User: I'd like to understand a surface made mostly of loops, with short stretches of helix and strand beside them. It belongs to an SCP domain-containing protein from rosids, and a nanobody covers it. Here are the two chains, each numbered sequentially from its first residue rather than by an antibody scheme.

Target: MHSWHASIAIFILLVSSSHAVITKRPNPYLSTANRFLAPQNAVRASLRIRPLVWDAKLERYAQWYANQRRSDCALKHSNGPYGENIFWGSGSDWTPAQAAVAWVSERKCYDYRSNSCAQGEECGHYTQVVWRNTRRIGCARVTCFGGRGVFMTCNYDPPGNYIGEKPY

Starting nanobody: QVQLQESGGGLVQAGGSLRLSCAASGSIDSINTMGWYRQAPGKQRELVAVIMGGRTKYADSVKGRFTISRDNAKNTVYLQMDSLRPEDTAVYYCNAGSMYEGLKQYWGQGTQVTVSS

Folding the sequences together gives this model.
Amino acid sequence: MHSWHASIAIFILLVSSSHAVITKRPNPYLSTANRFLAPQNAVRASLRIRPLVWDAKLERYAQWYANQRRSDCALKHSNGPYGENIFWGSGSDWTPAQAAVAWVSERKCYDYRSNSCAQGEECGHYTQVVWRNTRRIGCARVTCFGGRGVFMTCNYDPPGNYIGEKPY
Amino acid sequence: QVQLQESGGGLVQAGGSLRLSCAASGSIDSINTMGWYRQAPGKQRELVAVIMGGRTKYADSVKGRFTISRDNAKNTVYLQMDSLRPEDTAVYYCNAGSMYEGLKQYWGQGTQVTVSS
């Protein structure tokens, strides 16, 4: 009975569907940054949008905020000046790539022509990932105290998801 | 579940100033984006200014003349409009949402701004 919630944790099944070809498998020598980045930059490349670039300031912000969540593991936003995608999963084995894939998988519910999301679904993680004008990213992962799960956050600058604007 | 109440519109001479206000009420815990759009007769609604996560964005046509601000305690966004021009004449709509849920948004009923020569 594996459960997880993002601020849009729609897809345990999407993690298992693995649209990341053979390259999704963990590489023990890849940095945590690359594990967060690869699924996000793959979808940006498929749309011919420039890749996100890892940023140490955003990484420090994400780490600080993830540490704040360690005691409750609550799926709460930091309410700072950056775009933000968050993830929670029960257990201890959730990876950065799995969080990124979950966010990207919202693409299937997003209709670009109308700039809308299928009823009852969330698309705001995906639209932030593919926000053309967003340039920099920094992320963090923590294992929460008391077996409360894994919390992950990515911060984006400039932020995306301006009301009424298409992501690209 | 979110209500937006605009005020401050009216008639003003070119070169003058107006301050628009928009107060949000209801289920506002997730609202961290507020802004202003405008629509002139026969034209499409366009962005004027938005404040999102403490950052601001302006249309090029209003930069340097308009200032958006937010009073978080009152859940109210303001648009200070200085050096007004006849082309600023439009209905101004308050808009609110969440940057984290990017496609969910709420609109006010609009307030008329008319700038005479």

Which parts of the target does the nanobody touch?

Advisor: Three patches of the target. The first is the stretch around H77, N79, P81 and E84. The second is the tail segment from D157 to E165, which includes P159, N161, Y162 and I163. The third lies around Y110 and N115 to C117. Both the structures and the binding outcomes discussed here come from a structure prediction model, not from experiments.

On the nanobody, CDR1 contributes T33, which lies against target I163. CDR2 contributes V50, M52, R55 and K57. R55 and K57 form salt bridges with target D157 and E165. CDR3 contributes N95, M99, Y100, L103 and Q105, and framework residue Y37 hydrogen-bonds to the backbone of I163. This starting design is the first reference.

User: Take M to L at position 99, in CDR3. What does M99 do, and what happens to the variant?

Advisor: In the reference, M99 rests against target P159, and its backbone hydrogen-bonds to N161. The mutation is predicted to impair binding, so the reference stays. L99 keeps the backbone bond but leaves P159 for N161 and Y162. Nearby, T33 loses I163 and M52 trades Y162 for Y82. Both side chains are greasy, so the likely issue is shape: leucine is shorter and branched.

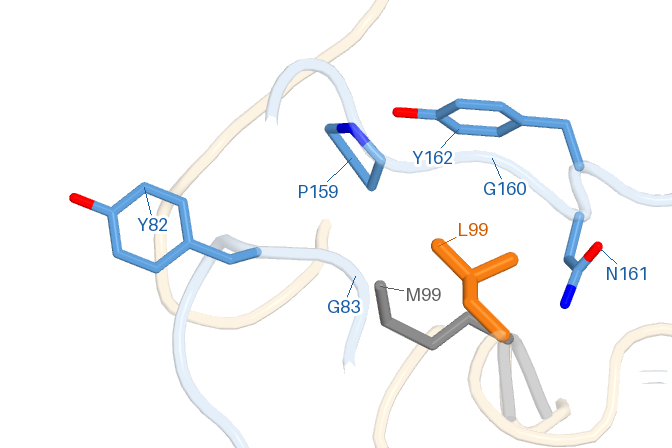
M to L at position 99, with the old side chain in gray, the new one in orange and target residues, including P159, N161 and Y162, in blue. In every panel, a dashed line is a polar contact in that particular model; the description keeps to bonds found in a majority of the models.

User: Next, Y to W at position 100 together with L to A at position 103, both in CDR3?

Advisor: Y100 lies against target H77 and E84 and its side chain hydrogen-bonds to the backbone of N79, while L103 sits among Y110, N115, S116 and C117. This variant, too, is predicted to impair binding, and the reference is unchanged. W100 still reaches H77 and E84 but loses the bond to N79, A103 has no steady contact, and the whole pose shifts. Alanine is probably too small to replace leucine's contacts, though the pair can't be split to say which mutation matters more.

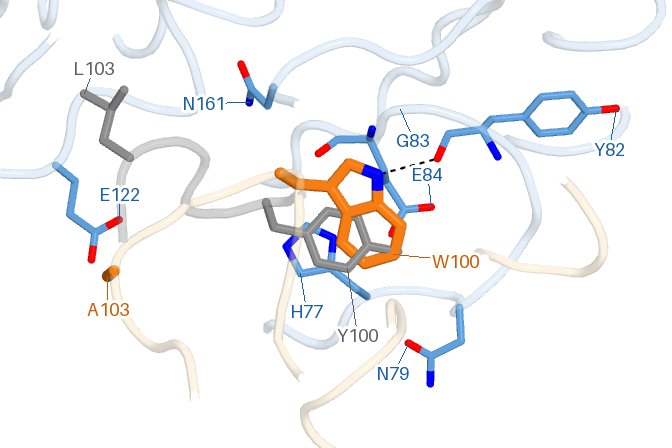
Y to W at position 100 and L to A at position 103, near target residues H77, N79, E84 and N161.

User: What about G to N at position 53, in CDR2, with Q to N at position 105, in CDR3?

Advisor: G53 comes only lightly near target G80 and P81, having no side chain to offer, and Q105 rests against I163. The pair is predicted to improve binding, and this variant becomes the new reference. N53 now makes a side-chain hydrogen bond to the backbone of G80, while N105 stays against I163. The new polar contact is a plausible reason, but position 105 changed too, so the credit remains shared.

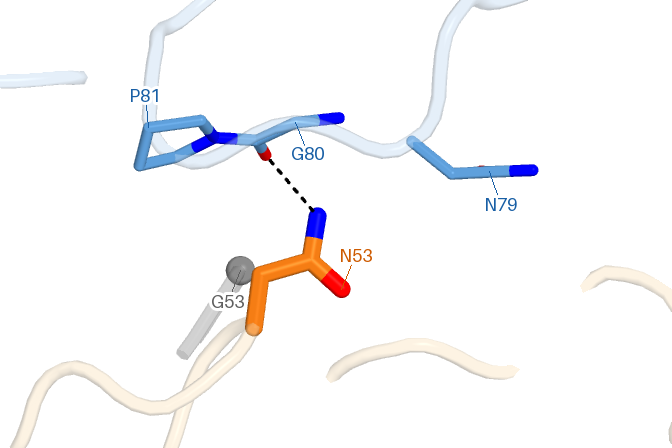
G to N at position 53, beside target residues N79, G80 and P81.

User: On that new reference, T to L at position 33, in CDR1?

Advisor: T33 touches target I163. Here binding is predicted to stay about the same, and the mutation is not carried forward. The larger L33 reaches Y162 as well as I163, and M99 regains P159, but M52 loses its contact with Y162. The extra greasy surface may simply be offset by that loss.

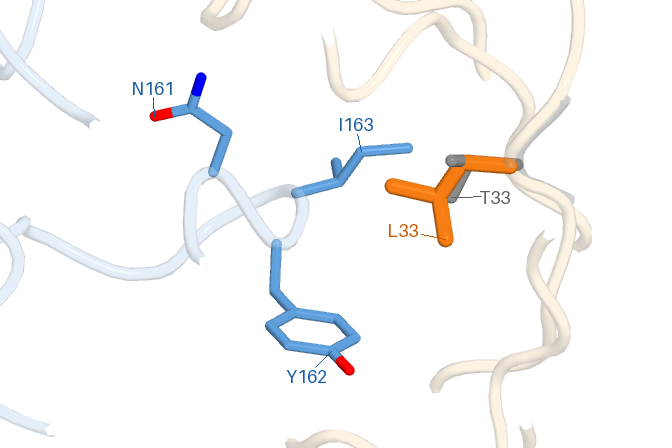
T to L at position 33, with target residues N161, Y162 and I163.

User: R to Y at position 55, in CDR2, plus N to D at position 105?

Advisor: R55 does several jobs: its side chain hydrogen-bonds to the backbone of target P81, forms a salt bridge with D157 and lies against P159. N105 rests against I163. The double variant is predicted to impair binding, so the reference holds. Y55 keeps the bond to P81 and the contact with P159, and D105 still meets I163. What disappears is the salt bridge, since tyrosine carries no positive charge. That is a likely cause, although the new negative charge at 105 can't be excluded.

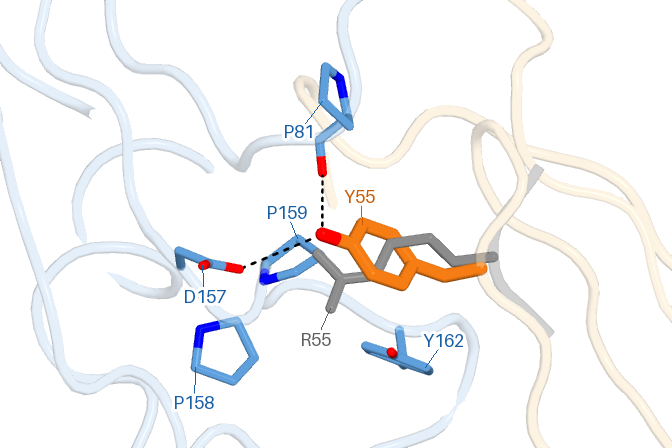
R to Y at position 55, around target residues P81, D157, P159 and Y162.

User: Now a single mutation, Y to S at position 100?

Advisor: In this reference Y100 still lies against target H77 and E84 and hydrogen-bonds to the backbone of N79. Replacing it with serine is predicted to impair binding strongly, and the reference stays. The model no longer places S100 reliably at the surface. Serine keeps a hydroxyl but has no ring and much less reach, which probably explains the loss.

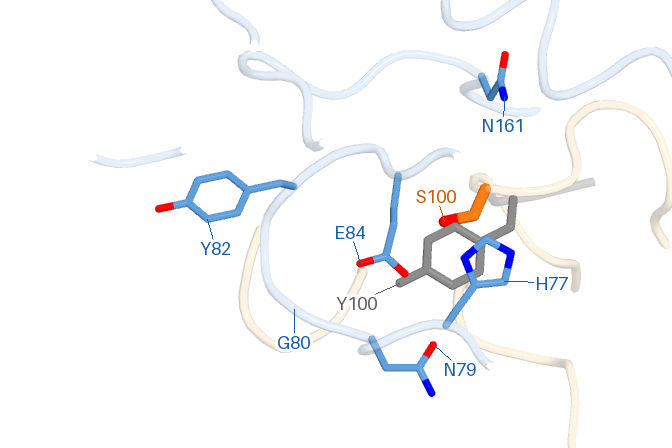
Y to S at position 100, near target residues H77, N79, G80 and E84.

User: And N to S at position 53 combined with M to N at position 99?

Advisor: N53 hydrogen-bonds through its side chain to the backbone of target G80, and M99 hydrogen-bonds through its own backbone to N161. This combination is predicted to impair binding and is set aside. S53 is left only near N79, G80 and P81, without the hydrogen bond, while N99 keeps its backbone bond to N161. Serine's shorter side chain may fall short of G80, but the polar replacement at 99 could contribute as well.

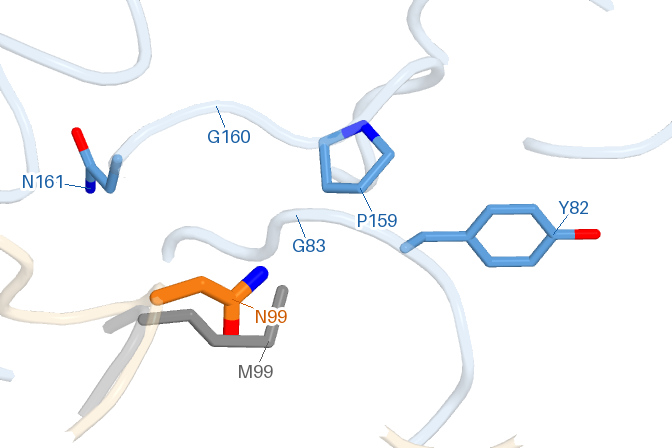
M to N at position 99, with target residues Y82, P159, G160 and N161.

User: N to Q at position 32, in CDR1, with M to Y at position 99?

Advisor: N32 sits at the edge of the contact, close to target N79, and M99 makes its backbone bond to N161. The variant is predicted to impair binding strongly, leaving the reference in place. Neither new residue gets a dependable position against the target, so there are no contacts from which to read a cause. Tyrosine's bulk at 99 may be hard to fit, but the pair doesn't isolate it.

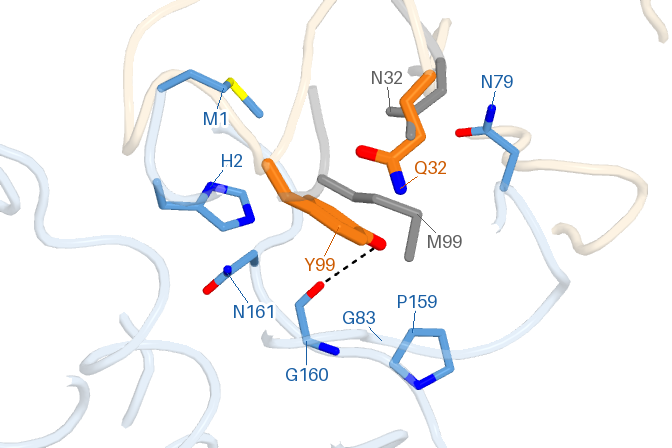
N to Q at position 32 and M to Y at position 99, near target residues N79, P159 and N161.

User: R to W at position 55 along with M to L at position 99?

Advisor: The arginine holds target D157, P81 and P159 as before, and M99 has its backbone bond to N161. Binding is predicted to be strongly impaired, and the reference does not change. Again the model finds no trustworthy placement for either new residue. Tryptophan can't supply arginine's positive charge to D157, a likely part of the problem. M99L also lowered predicted binding by itself on the starting design, so both mutations may count.

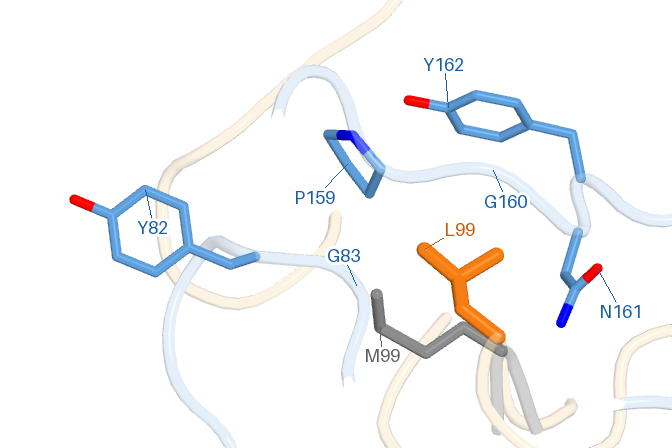
M to L at position 99, with target residues Y82, P159, N161 and Y162.

User: Then R to F at position 55, by itself?

Advisor: The same arginine contacts are at stake: the salt bridge with target D157, the bond to the backbone of P81 and the contact with P159. Phenylalanine is predicted to impair binding strongly, so R55 remains in the reference. F55 still lies against P159 but makes neither polar contact. As an uncharged ring without a hydroxyl, it can replace only the greasy part of arginine's role.

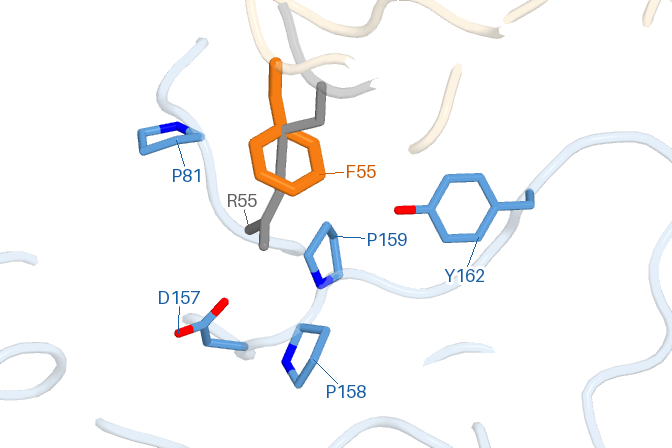
R to F at position 55, beside target residues P81, D157, P158 and P159.

User: N to Y at position 95 and Y to H at position 100, both in CDR3?

Advisor: N95 rests against target I163; Y100 has its contacts with H77 and E84 and its bond to the backbone of N79. Together the mutations are predicted to impair binding, and the reference is kept. Y95 stays on I163 and H100 stays near H77 and E84, but the bond to N79 is gone. Elsewhere, T33 loses I163 and N53 loses its bond to G80. Histidine's smaller ring may not span the same distance, though the larger residue at 95 could also have disturbed the loop.

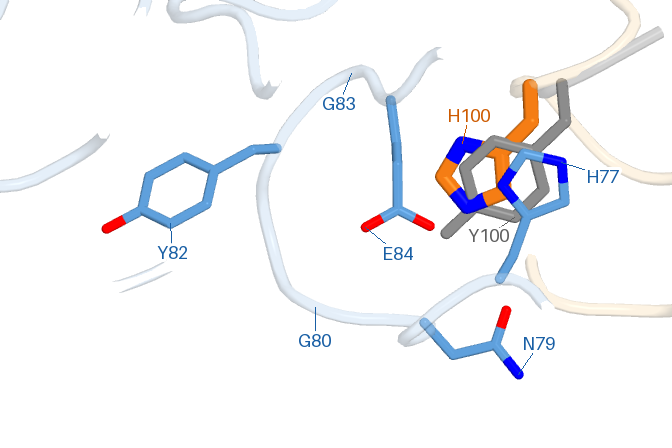
Y to H at position 100, among target residues H77, N79, G80 and E84.

User: Y to T at position 100 with L to V at position 103?

Advisor: Y100 makes those same contacts, and L103 sits against target Y110, N115, S116 and C117. The variant is predicted to impair binding strongly, and the reference stands. Neither T100 nor V103 is placed with any certainty. Threonine, like serine, has a hydroxyl but no aromatic ring, which probably matters here; the share due to valine is unknown.

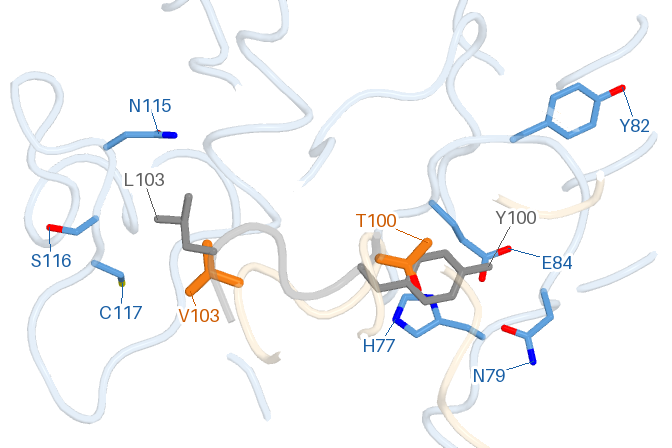
Y to T at position 100 and L to V at position 103, near target residues H77, E84, N115 and C117.

User: T to S at position 33 together with S to N at position 98, in CDR3?

Advisor: T33 rests against target I163, whereas S98 has no steady contact with the target. This pair is predicted to improve binding, and it becomes the new reference. S33 still touches I163 and N98 still touches nothing steadily, so the contacts don't explain the gain, and neither mutation can be given the credit.

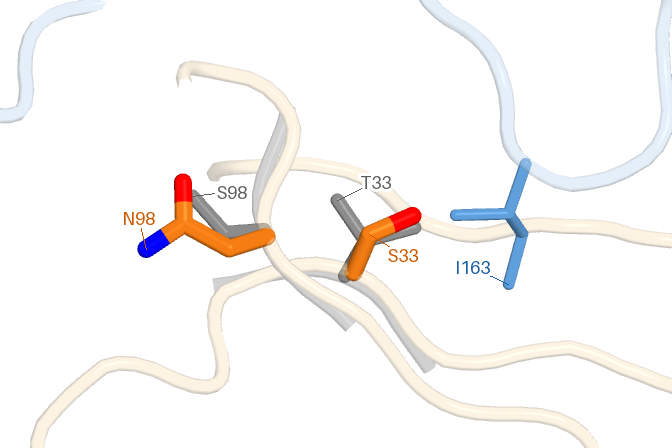
T to S at position 33 and S to N at position 98, with target residue I163.

User: Starting from there, K to M at position 57, in CDR2, with G to S at position 102, in CDR3?

Advisor: K57 lies along target Y162 and forms a salt bridge with E165. G102 is only loosely near G124 and N161. The double variant is predicted to impair binding, and the reference is retained. M57 keeps Y162 but can't pair with E165, while S102 gains a backbone hydrogen bond to E122. Losing the positive charge is the likelier reason, but the serine has not been tested separately.

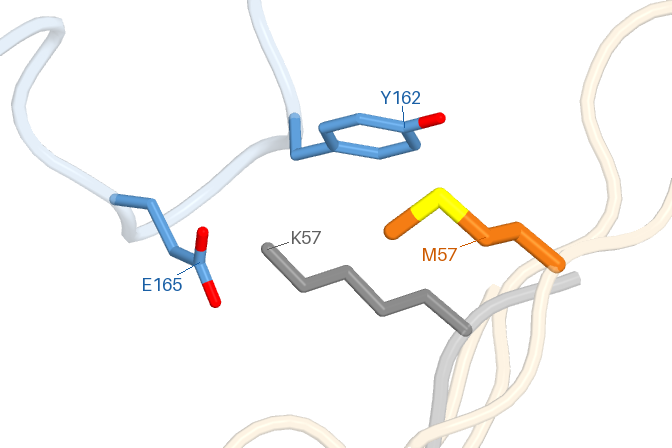
K to M at position 57, beside target residues Y162 and E165.

User: G to Y at position 97 and Y to W at position 100, both in CDR3?

Advisor: G97 passes lightly by target I163, and in the current reference Y100 lies against H77 and E84. The variant is predicted to impair binding strongly, so it goes no further. Y97 gains I163 just as N95 loses it, W100 keeps H77 but not E84, and L103 lets go of Y110 and N115. Two bulky rings may crowd the loop; which one does more harm can't be told.

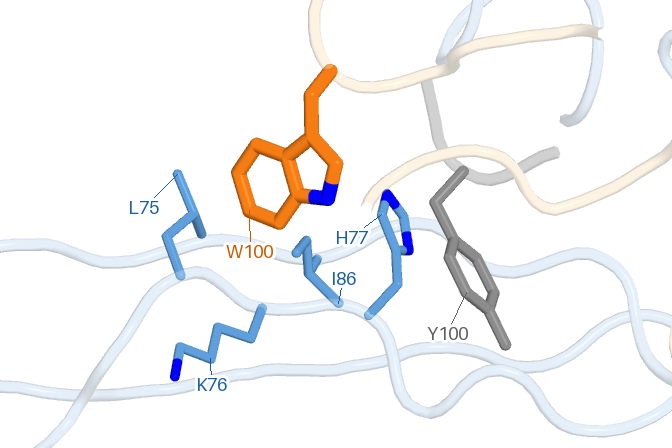
Y to W at position 100, with the old binder laid onto the new pose, near target residues L75, K76, H77 and I86.

User: M to T at position 99, alone?

Advisor: M99 contributes its backbone hydrogen bond to target N161. Threonine is predicted to impair binding, and the reference keeps its methionine. T99 retains that bond and even touches N161 and I163, while L103 loses N115. The contacts account for little of this result; threonine's shorter, more polar side chain may suit the spot less well.

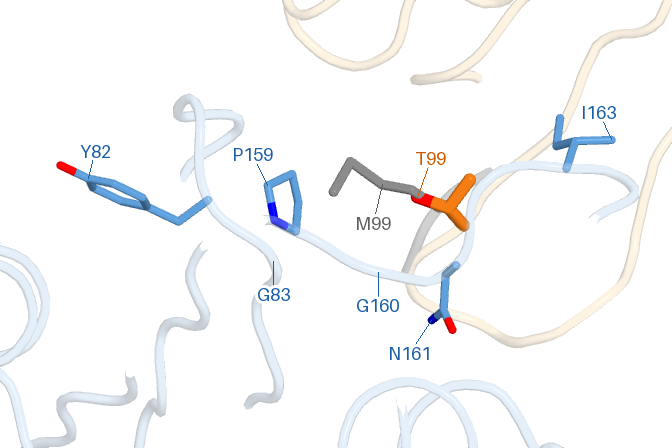
M to T at position 99, near target residues P159, N161 and I163.

User: And G to E at position 102?

Advisor: G102 comes loosely near target G124 and N161. Glutamate here is predicted to improve binding, and this variant becomes the reference. That is not obvious from charge, because E102 sits close to target E122, which is also negative. The gains are in its neighbors: Y100 hydrogen-bonds to N79 and, through its backbone, to N161, and E101 hydrogen-bonds to H77. L103 gives up Y110, N115 and S116. The better contacts along the loop probably outweigh the like charges.

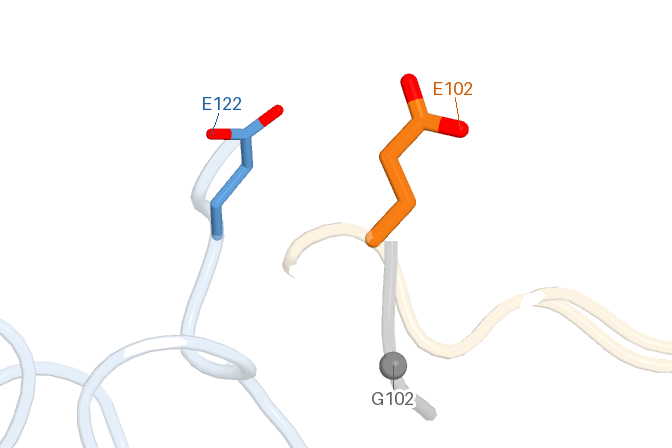
G to E at position 102, with the old binder laid onto the new pose, near target residue E122.

User: Which design is the best overall, and what does it contain?

Advisor: It is this latest reference, which carries G53N, Q105N, T33S, S98N and G102E. Its predicted binding is far better than that of the starting design, though whether it binds in reality is unknown.

Final design: QVQLQESGGGLVQAGGSLRLSCAASGSIDSINSMGWYRQAPGKQRELVAVIMNGRTKYADSVKGRFTISRDNAKNTVYLQMDSLRPEDTAVYYCNAGNMYEELKNYWGQGTQVTVSS

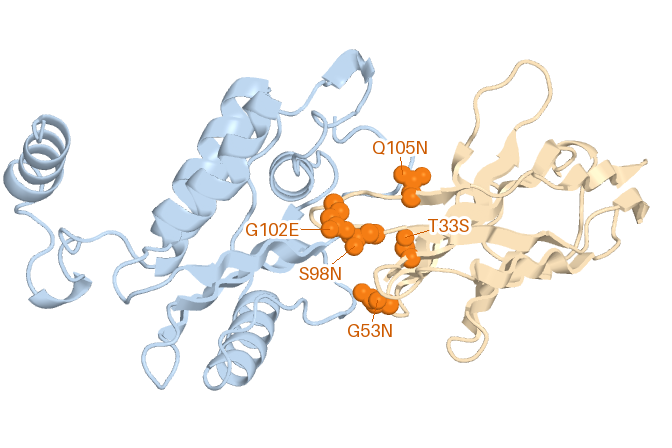
The whole final complex, with the target in pale blue, the binder in pale orange and the side chains that differ from the start as orange spheres.

User: So what does this target want from a binder?

Advisor: The predictions favor a tyrosine at position 100, set among target H77, N79 and E84. Serine alone was strongly unfavorable, and every variant with tryptophan, histidine or threonine there also fell, though each carried a second mutation. An aromatic ring alone does not seem to be enough; the ring and hydroxyl together fit best.

They also favor positive charge facing the target's acidic residues. Arginine at 55 meets D157 and the backbone of P81, and phenylalanine alone cost a great deal. Tyrosine and tryptophan fell too, in pairs. Lysine at 57 faces E165, and its value is likely but less certain, since its only replacement came with a change at 102.

Position 99 favors methionine. Leucine and threonine each lowered predicted binding alone, even with the backbone bond to N161 intact, so that bond is not sufficient. At 53, a side chain able to hydrogen-bond to the backbone of G80 looks useful, and asparagine does this, but it was never tested alone.

Around I163, small or polar residues serve well at 33, 95 and 105. Position 33 is tolerant: leucine made little difference, and serine arrived in a favorable pair. Leucine at 103 is worth keeping, with doubt, because it was only ever trimmed alongside changes at 100.

What to avoid, then, is removing the ring at 100, the charge at 55 or, probably, the charge at 57, and adding bulk to CDR3 at 97 without good reason. Glutamate at 102 is favored in this loop, but its closeness to E122 means it should not be read as a general call for negative charge there.